Researcher: The target is Gp29, with this sequence: MKTLKDLRNDYNLTQEELAKLFEVSSRTIQNMEKDSSNIKDSLLSKYIVAFNVKYDEIFLGNEYENNVFSDEKKQSIIESFKQLQKV

The starting minibinder is: SLLEFKKKVREFGMKLAKIVLENLRKEYGDIEILRVSVEFRVDSDGNYYYPVRVWYKFKGSDTEYLNYVRFKFNSNKELKDVVVVERKLPQ

Folding the sequences together gives this model.
């Protein structure tokens, strides 16, 4: 799973170069790379098409110091969802 | 109608958010919830996604955390995947 910054860096693009390609301001790119959680569908579609990725491969959210993926929390969430469906 | 569909999406998203919050409190106990958001997206294959985000902090600390939980459902509304990410926000 990749961030918007990861996608840009994979292609060795500066924020200014990407902004020009997407026809948006450099500030728009900077803001999305800091927090992509509210990205508009029109802009997200440009990333999907330009970088040949699927939505499922993209992490949208705030800038972070540590990333922790948790299979234990995943299983706990799944079990909680199953219990909700029994009702 | 489009309005009724959006209402159903919101109601289901709130149920998913409650699951995420309950699991977070079970693990960490009494934490301060700062913000909760739930989104809805559909991919080109007809899969439904509900990304749930919970911003929280431990009491007595200024450090903020994000718990990200993305639910993926197929077109038959069956749960196919859950992605969980815990992140510490920068100071």
């Amino acid at each position: 799973m990749k961030t918007l910054k990861d996608l840009r860096n994979d292609y060795n693009l500066t924020q200014e170069e990407l902004a020009k390609l997407f026809e948006v301001s450099s500030r728009t790119i900077q803001n999305m790379e800091k927090d992509s959680s509210n990205i508009k569908d029109s802009l997200l579609s440009k990333y999907i098409v330009a970088f040949n990725v699927k939505y499922d491969e993209i992490f949208l959210g705030n800038e972070y110091e540590n990333n922790v993926f948790s299979d234990e929390k995943k299983q706990s969430i799944i079990e909680s969802f199953k219990q909700l469906q029994k009702v | 109608s489009l309005l009724e569909f959006k209402k159903k999406v919101r109601e289901f998203g709130m149920k998913l958010a409650k699951i995420v919050l309950e699991n977070l409190r079970k693990e960490y106990g009494d934490i301060e919830i700062l913000r909760v958001s739930v989104e809805f997206r559909v991919d080109s294959d007809g899969n439904y996604y509900y990304p749930v985000r919970v911003w929280y902090k431990f009491k007595g600390s200024d450090t903020e955390y994000l718990n990200y939980v993305r639910f993926k459902f197929n077109s038959n509304k069956e749960l196919k995947d859950v992605v969980v990410v815990e992140r510490k926000l920068p100071q």

Modeller: All structures and binding changes here are computed predictions, not measurements.

Researcher: Do V to F at position 20, R to H at position 70 and P to E at position 90 weaken the binder's interaction with the target?

Modeller: Yes, the predicted interaction weakens. The mutations sit in helix 1, strand 3 and a loop, respectively. Neither design is placed reliably on the target, so contacts cannot explain the drop. The start remains the running best.

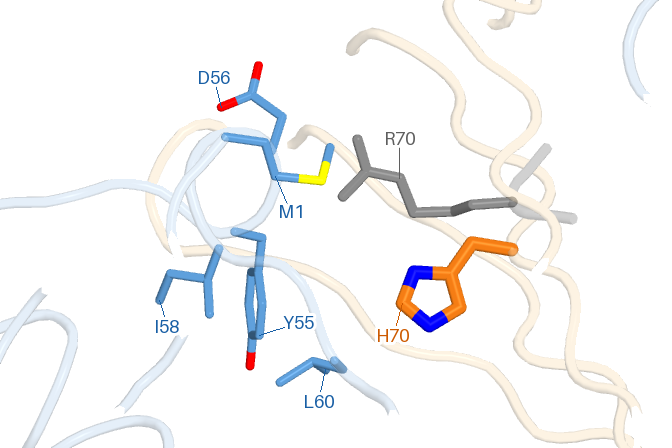
R to H at position 70 near target Y55, D56 and I58, with the old side chain gray, the new one orange and target residues blue. Here and below, any dashes link polar atoms that lie close in one sampled model; some don't hold up in repeat predictions, and the text doesn't count them.

Researcher: Can I order V to M at position 69, V to I at position 84 and P to R at position 90 without losing binding?

Modeller: No, predicted binding drops, so the start stays. These changes to strand 3, strand 4 and a loop still leave the binding geometry too uncertain to interpret.

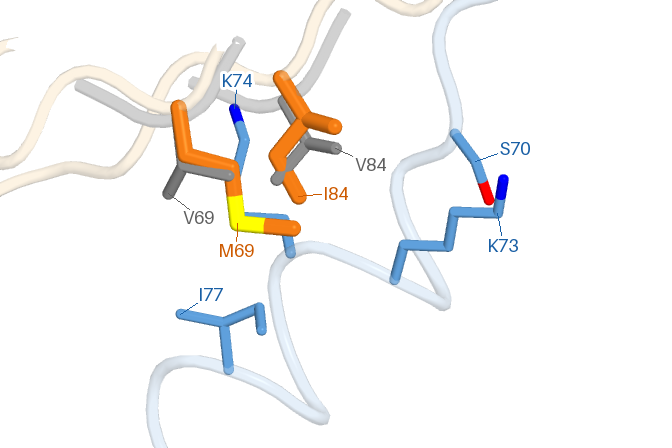
V to I at position 84 and V to M at position 69, with target S70, K73, K74 and I77.

Researcher: Do E to Q at position 39 and F to W at position 71 tend to improve or spoil binding?

Modeller: They are predicted to improve it, making this variant the running best. The binder now has a defined placement. In strand 1, its Q39 hydrogen-bonds to target N38 and the backbone of S37. In strand 3, its W71 rests against target I77 and F81. The larger ring may cover that hydrophobic patch better, but either mutation could be responsible.

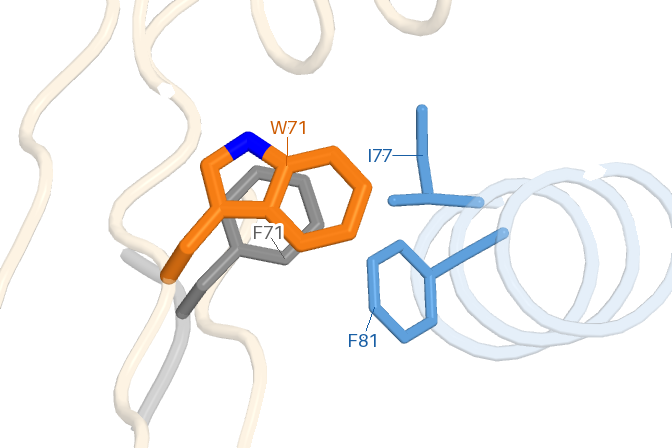
F to W at position 71, with target I77 and F81.

Researcher: Does R to A at position 70 damage the interface?

Modeller: Yes, predicted binding suffers badly, so arginine stays. From strand 3, binder R70 lies against target D56 and hydrogen-bonds to the backbones of D56 and I58. Alanine's side chain cannot donate those bonds, which may be why the variant has no reliable placement.

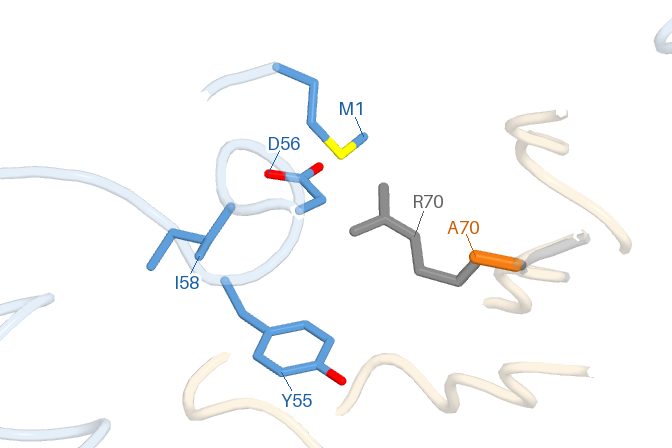
R to A at position 70, with target Y55, D56 and I58.

Researcher: Does R to Y at position 41 weaken the interaction?

Modeller: Yes, the modelled interaction weakens greatly, and the mutation is dropped. Binder R41, in strand 1, forms a salt bridge with target D41, hydrogen-bonds to the backbone of I39 and touches Y55. With tyrosine the placement becomes uncertain, plausibly because a neutral ring cannot replace arginine's charge and flexible reach.

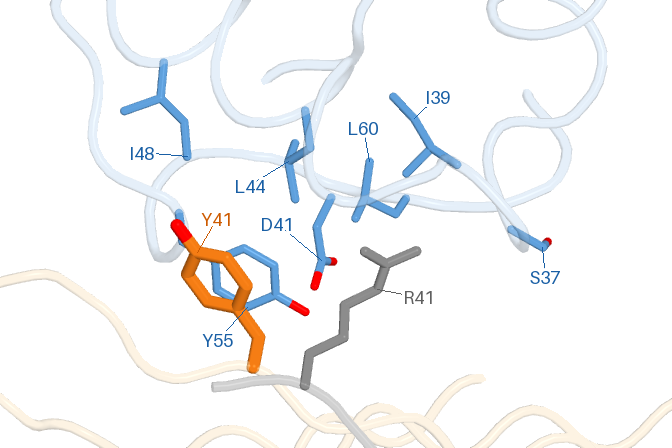
R to Y at position 41, with target I39, D41 and Y55.

Researcher: Can I order E to M at position 27 without worrying about binding?

Modeller: No, binding is expected to drop, so the running best stands. Both side chains touch target K73 from helix 1. Elsewhere, binder V85 gains contact with target N67, while binder L89 loses target Y64. A polar tip may suit the lysine's surroundings better than methionine does.

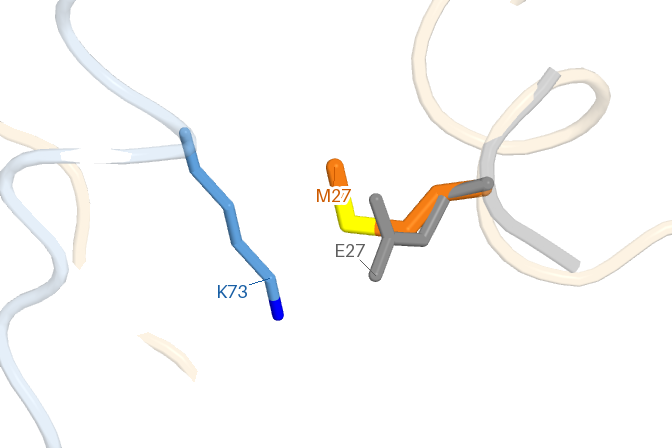
E to M at position 27, with target K73.

Researcher: Do N to H at position 23, E to F at position 27 and V to I at position 82 improve or spoil binding?

Modeller: They tend to spoil it in the prediction, and none is kept. In the running best's helix 1, N23 hydrogen-bonds to target S76 and S80, and E27 meets target K73. Binder V82, in strand 4, sits against target I77 and I78. Three larger side chains might crowd this target helix, but the variant's geometry is too uncertain to tell.

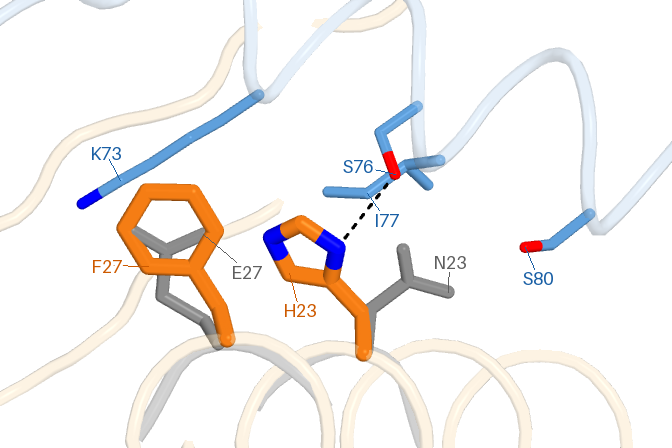
N to H at position 23 and E to F at position 27, with target K73, S76, I77 and S80.

Researcher: Would V to W at position 20 with D to W at position 81 damage the interface?

Modeller: Yes, computed binding suffers severely, with no dependable placement, so both are discarded. Binder V20, in helix 1, only grazes target I77, while binder D81, in strand 4, forms a salt bridge with target K74. Losing that charge pair or accommodating two bulky rings could be the cause.

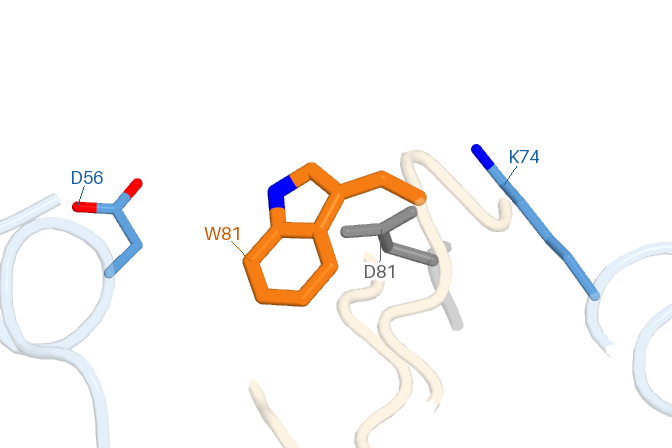
D to W at position 81, with target D56 and K74.

Researcher: Do F to M at position 12, E to Y at position 27 and P to H at position 51 weaken the interaction?

Modeller: No, the predicted interaction tightens, and all three enter the running best. Binder Y27 still touches target K73 and adds packing and a hydrogen bond with E72. In strand 2, proline hardly reaches target Y55, whereas binder H51 hydrogen-bonds to it and nestles against both Y55 and L60. In helix 1, methionine gives up binder F12's contact with target F81.

Other contacts shift too: binder Y28, V69 and V82 gain target K73, I77 and K74, respectively, while binder N23, R70 and L79 lose their links to target S80, I58 and I78. Rings that both pack and hydrogen-bond may explain the gain, though no mutation is isolated.

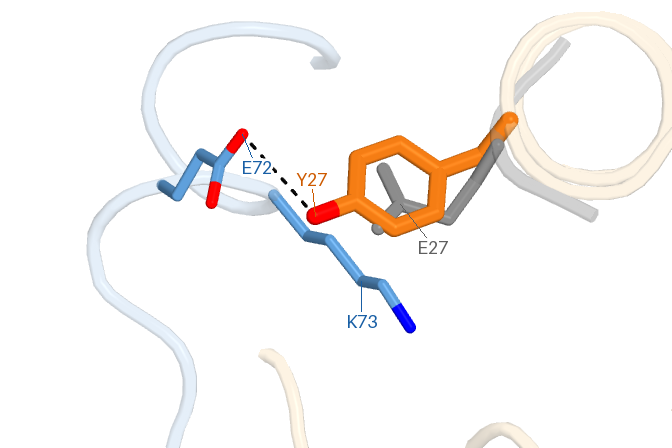
E to Y at position 27, with target E72 and K73.

Researcher: Can I order R to L at position 41 with Y to F at position 68 and retain binding?

Modeller: No, predicted binding falls sharply and the placement becomes unclear, so neither is kept. Leucine cannot reproduce binder R41's salt bridge to target D41 or its hydrogen bonds to the S37 and I39 backbones. Binder Y68, in strand 3, leans on target F59, as phenylalanine plausibly could. That makes position 41 the likelier cause, without proving it.

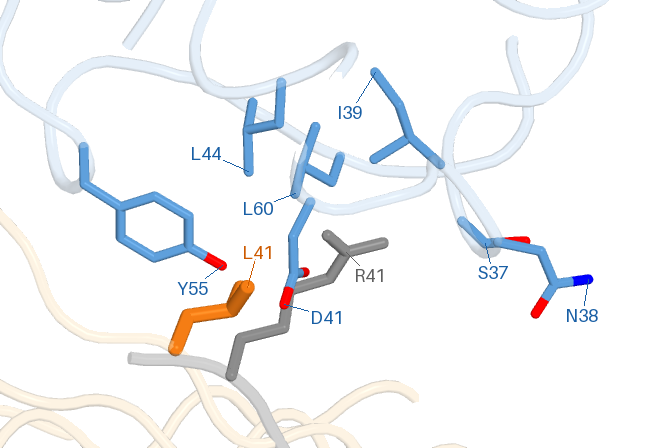
R to L at position 41, with target S37, I39, D41 and Y55.

Researcher: Do R to E at position 41 and Y to R at position 49 tend to improve or spoil binding?

Modeller: They are predicted to spoil it badly, leaving no trustworthy arrangement, and the running best stands. Glutamate may repel target D41. Arginine also replaces the ring of binder Y49, in strand 2, which lies against target Y55 and D56, so both could contribute.

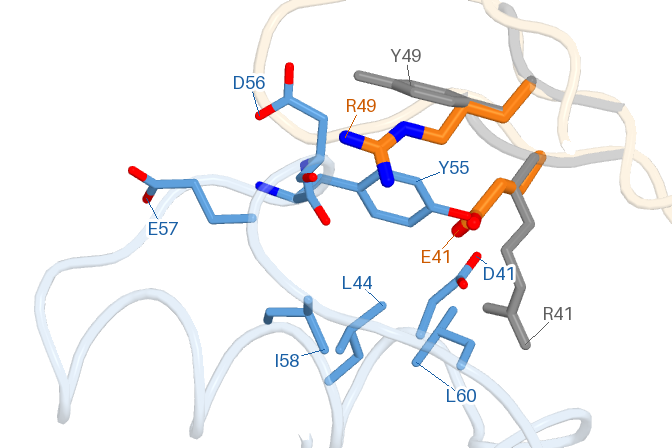
R to E at position 41 and Y to R at position 49, laid onto the earlier design's pose, with target D41, Y55 and D56.

Researcher: Does R to P at position 70 damage the interface?

Modeller: Yes, modelled binding suffers greatly and the placement is unresolved, so binder R70 stays. Like alanine, proline cannot supply arginine's hydrogen bond to the backbone of target D56. It may also distort strand 3.

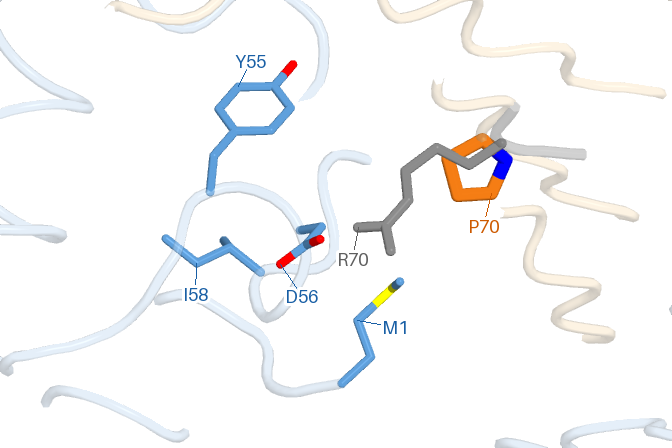
R to P at position 70, with target Y55, D56 and I58.

Researcher: Do N to D at position 23 and H to S at position 51 weaken the interaction?

Modeller: Yes, the predicted interaction is much weaker, and neither carries forward. Binder D23 preserves the hydrogen bond to target S76 and the contact with I77. Binder S51, however, only brushes target Y55, losing histidine's hydrogen bond and its contact with L60. Binder R41, D43 and V82 also lose packing against target L60, Y55 and K74, respectively, although binder V85 gains target F59. Serine probably leaves a gap, but aspartate's charge could matter too.

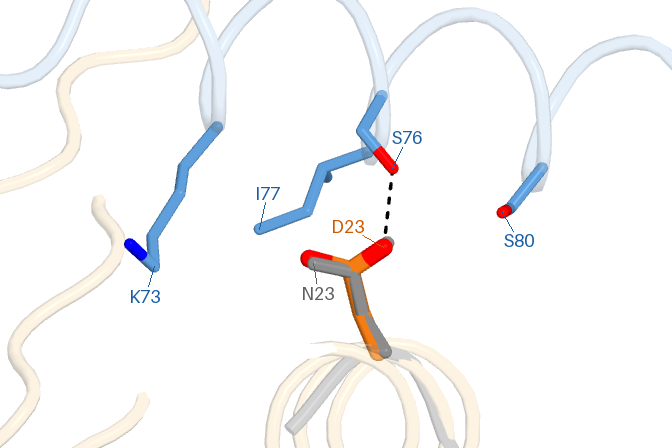
N to D at position 23, with target S76, I77 and S80.

Researcher: Can I order F to W at position 73, V to S at position 85 and E to M at position 86 without losing binding?

Modeller: No, binding is expected to drop steeply, so all three are set aside. Binder F73, in strand 3, touches target F81. In strand 4, binder V85 contacts target N67 and F69, while binder E86 pairs backbones with target V68 and forms a salt bridge with K73. Extra bulk, reduced hydrophobic packing or lost charge could each hurt, and the variant has no settled geometry to distinguish them.

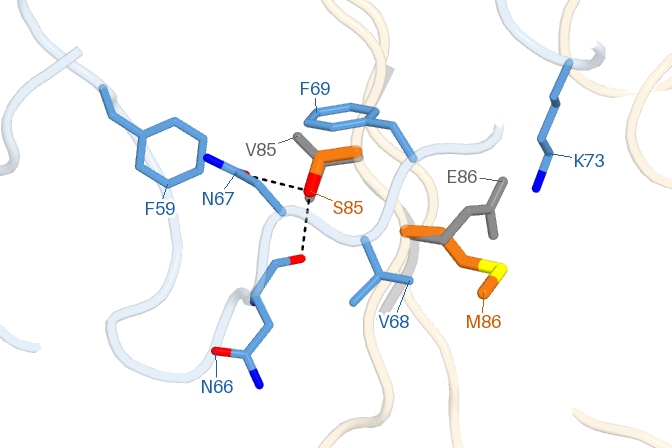
E to M at position 86 and V to S at position 85, with target N67, V68, F69 and K73.

Researcher: Does L to A at position 66 tend to improve or spoil binding?

Modeller: It improves predicted binding greatly and joins the running best. Leucine at this strand 3 position has no consistent target contact, whereas alanine sits against target Y64. The smaller side chain may let that ring settle closer, though this contact alone hardly explains so large a gain.

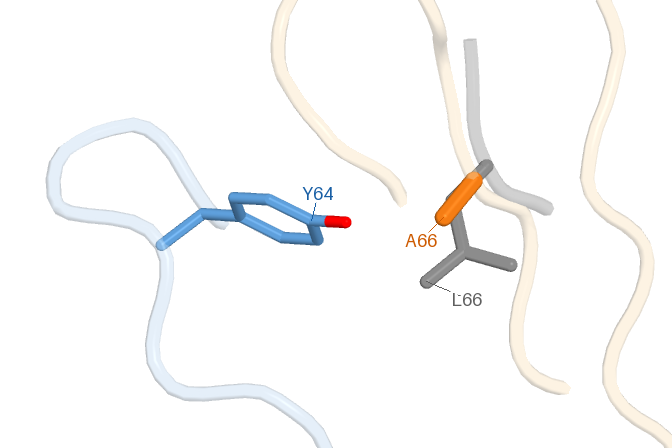
L to A at position 66, with target Y64.

Researcher: Would R to L at position 53 damage the interface?

Modeller: Yes, predicted binding suffers heavily, so arginine stays. From strand 2, binder R53 hydrogen-bonds to target S37 and the backbone of L60. Leucine merely skims target N62, which binder W55 now contacts as well. That packing apparently cannot replace the polar bonds.

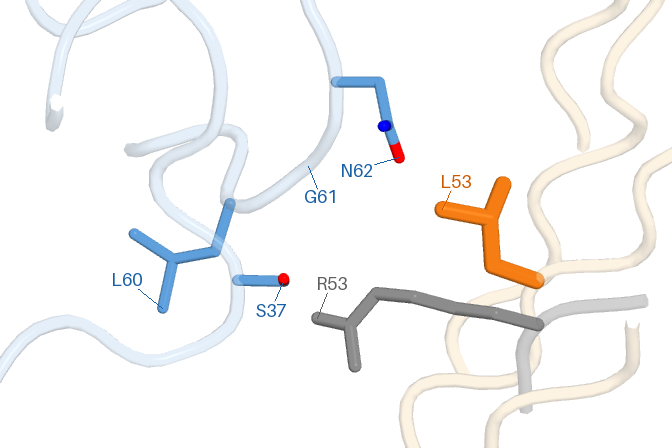
R to L at position 53, with target S37, L60 and N62.

Researcher: Which design is best overall?

Modeller: The variant carrying M12, Y27, Q39, H51, A66 and W71 has a confidently modelled interface and is predicted to bind far better than the start: SLLEFKKKVREMGMKLAKIVLENLRKYYGDIEILRVSVQFRVDSDGNYYYHVRVWYKFKGSDTEYANYVRWKFNSNKELKDVVVVERKLPQ

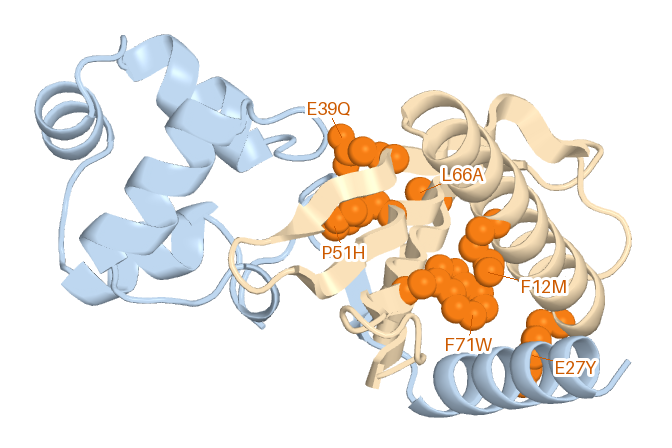
The final complex, with the target pale blue, the binder pale orange and side chains that differ from the start as orange spheres.

Researcher: What does this target want from a binder?

Modeller: The predictions favor arginines at binder positions 41, 53 and 70, all donating hydrogen bonds to the target backbone, with R41 also pairing with target D41. They favor a small side chain at 66, beside target Y64. Single mutations support these choices.

Combined mutations suggest polar rings at binder positions 27 and 51, facing target E72 and Y55, an amide at 39 near target S37, and tryptophan at 71 over target I77 and F81. In the modelled complex, binder V84, E86 and K88 pair backbones with target S70, V68 and N66. Binder V85 supplies hydrophobic packing, and the acidic D81 and E86 meet target K74 and K73.

The predictions argue against replacing those arginines or putting methionine at 27 and, less certainly, against shrinking position 51 or removing the strand 4 acids.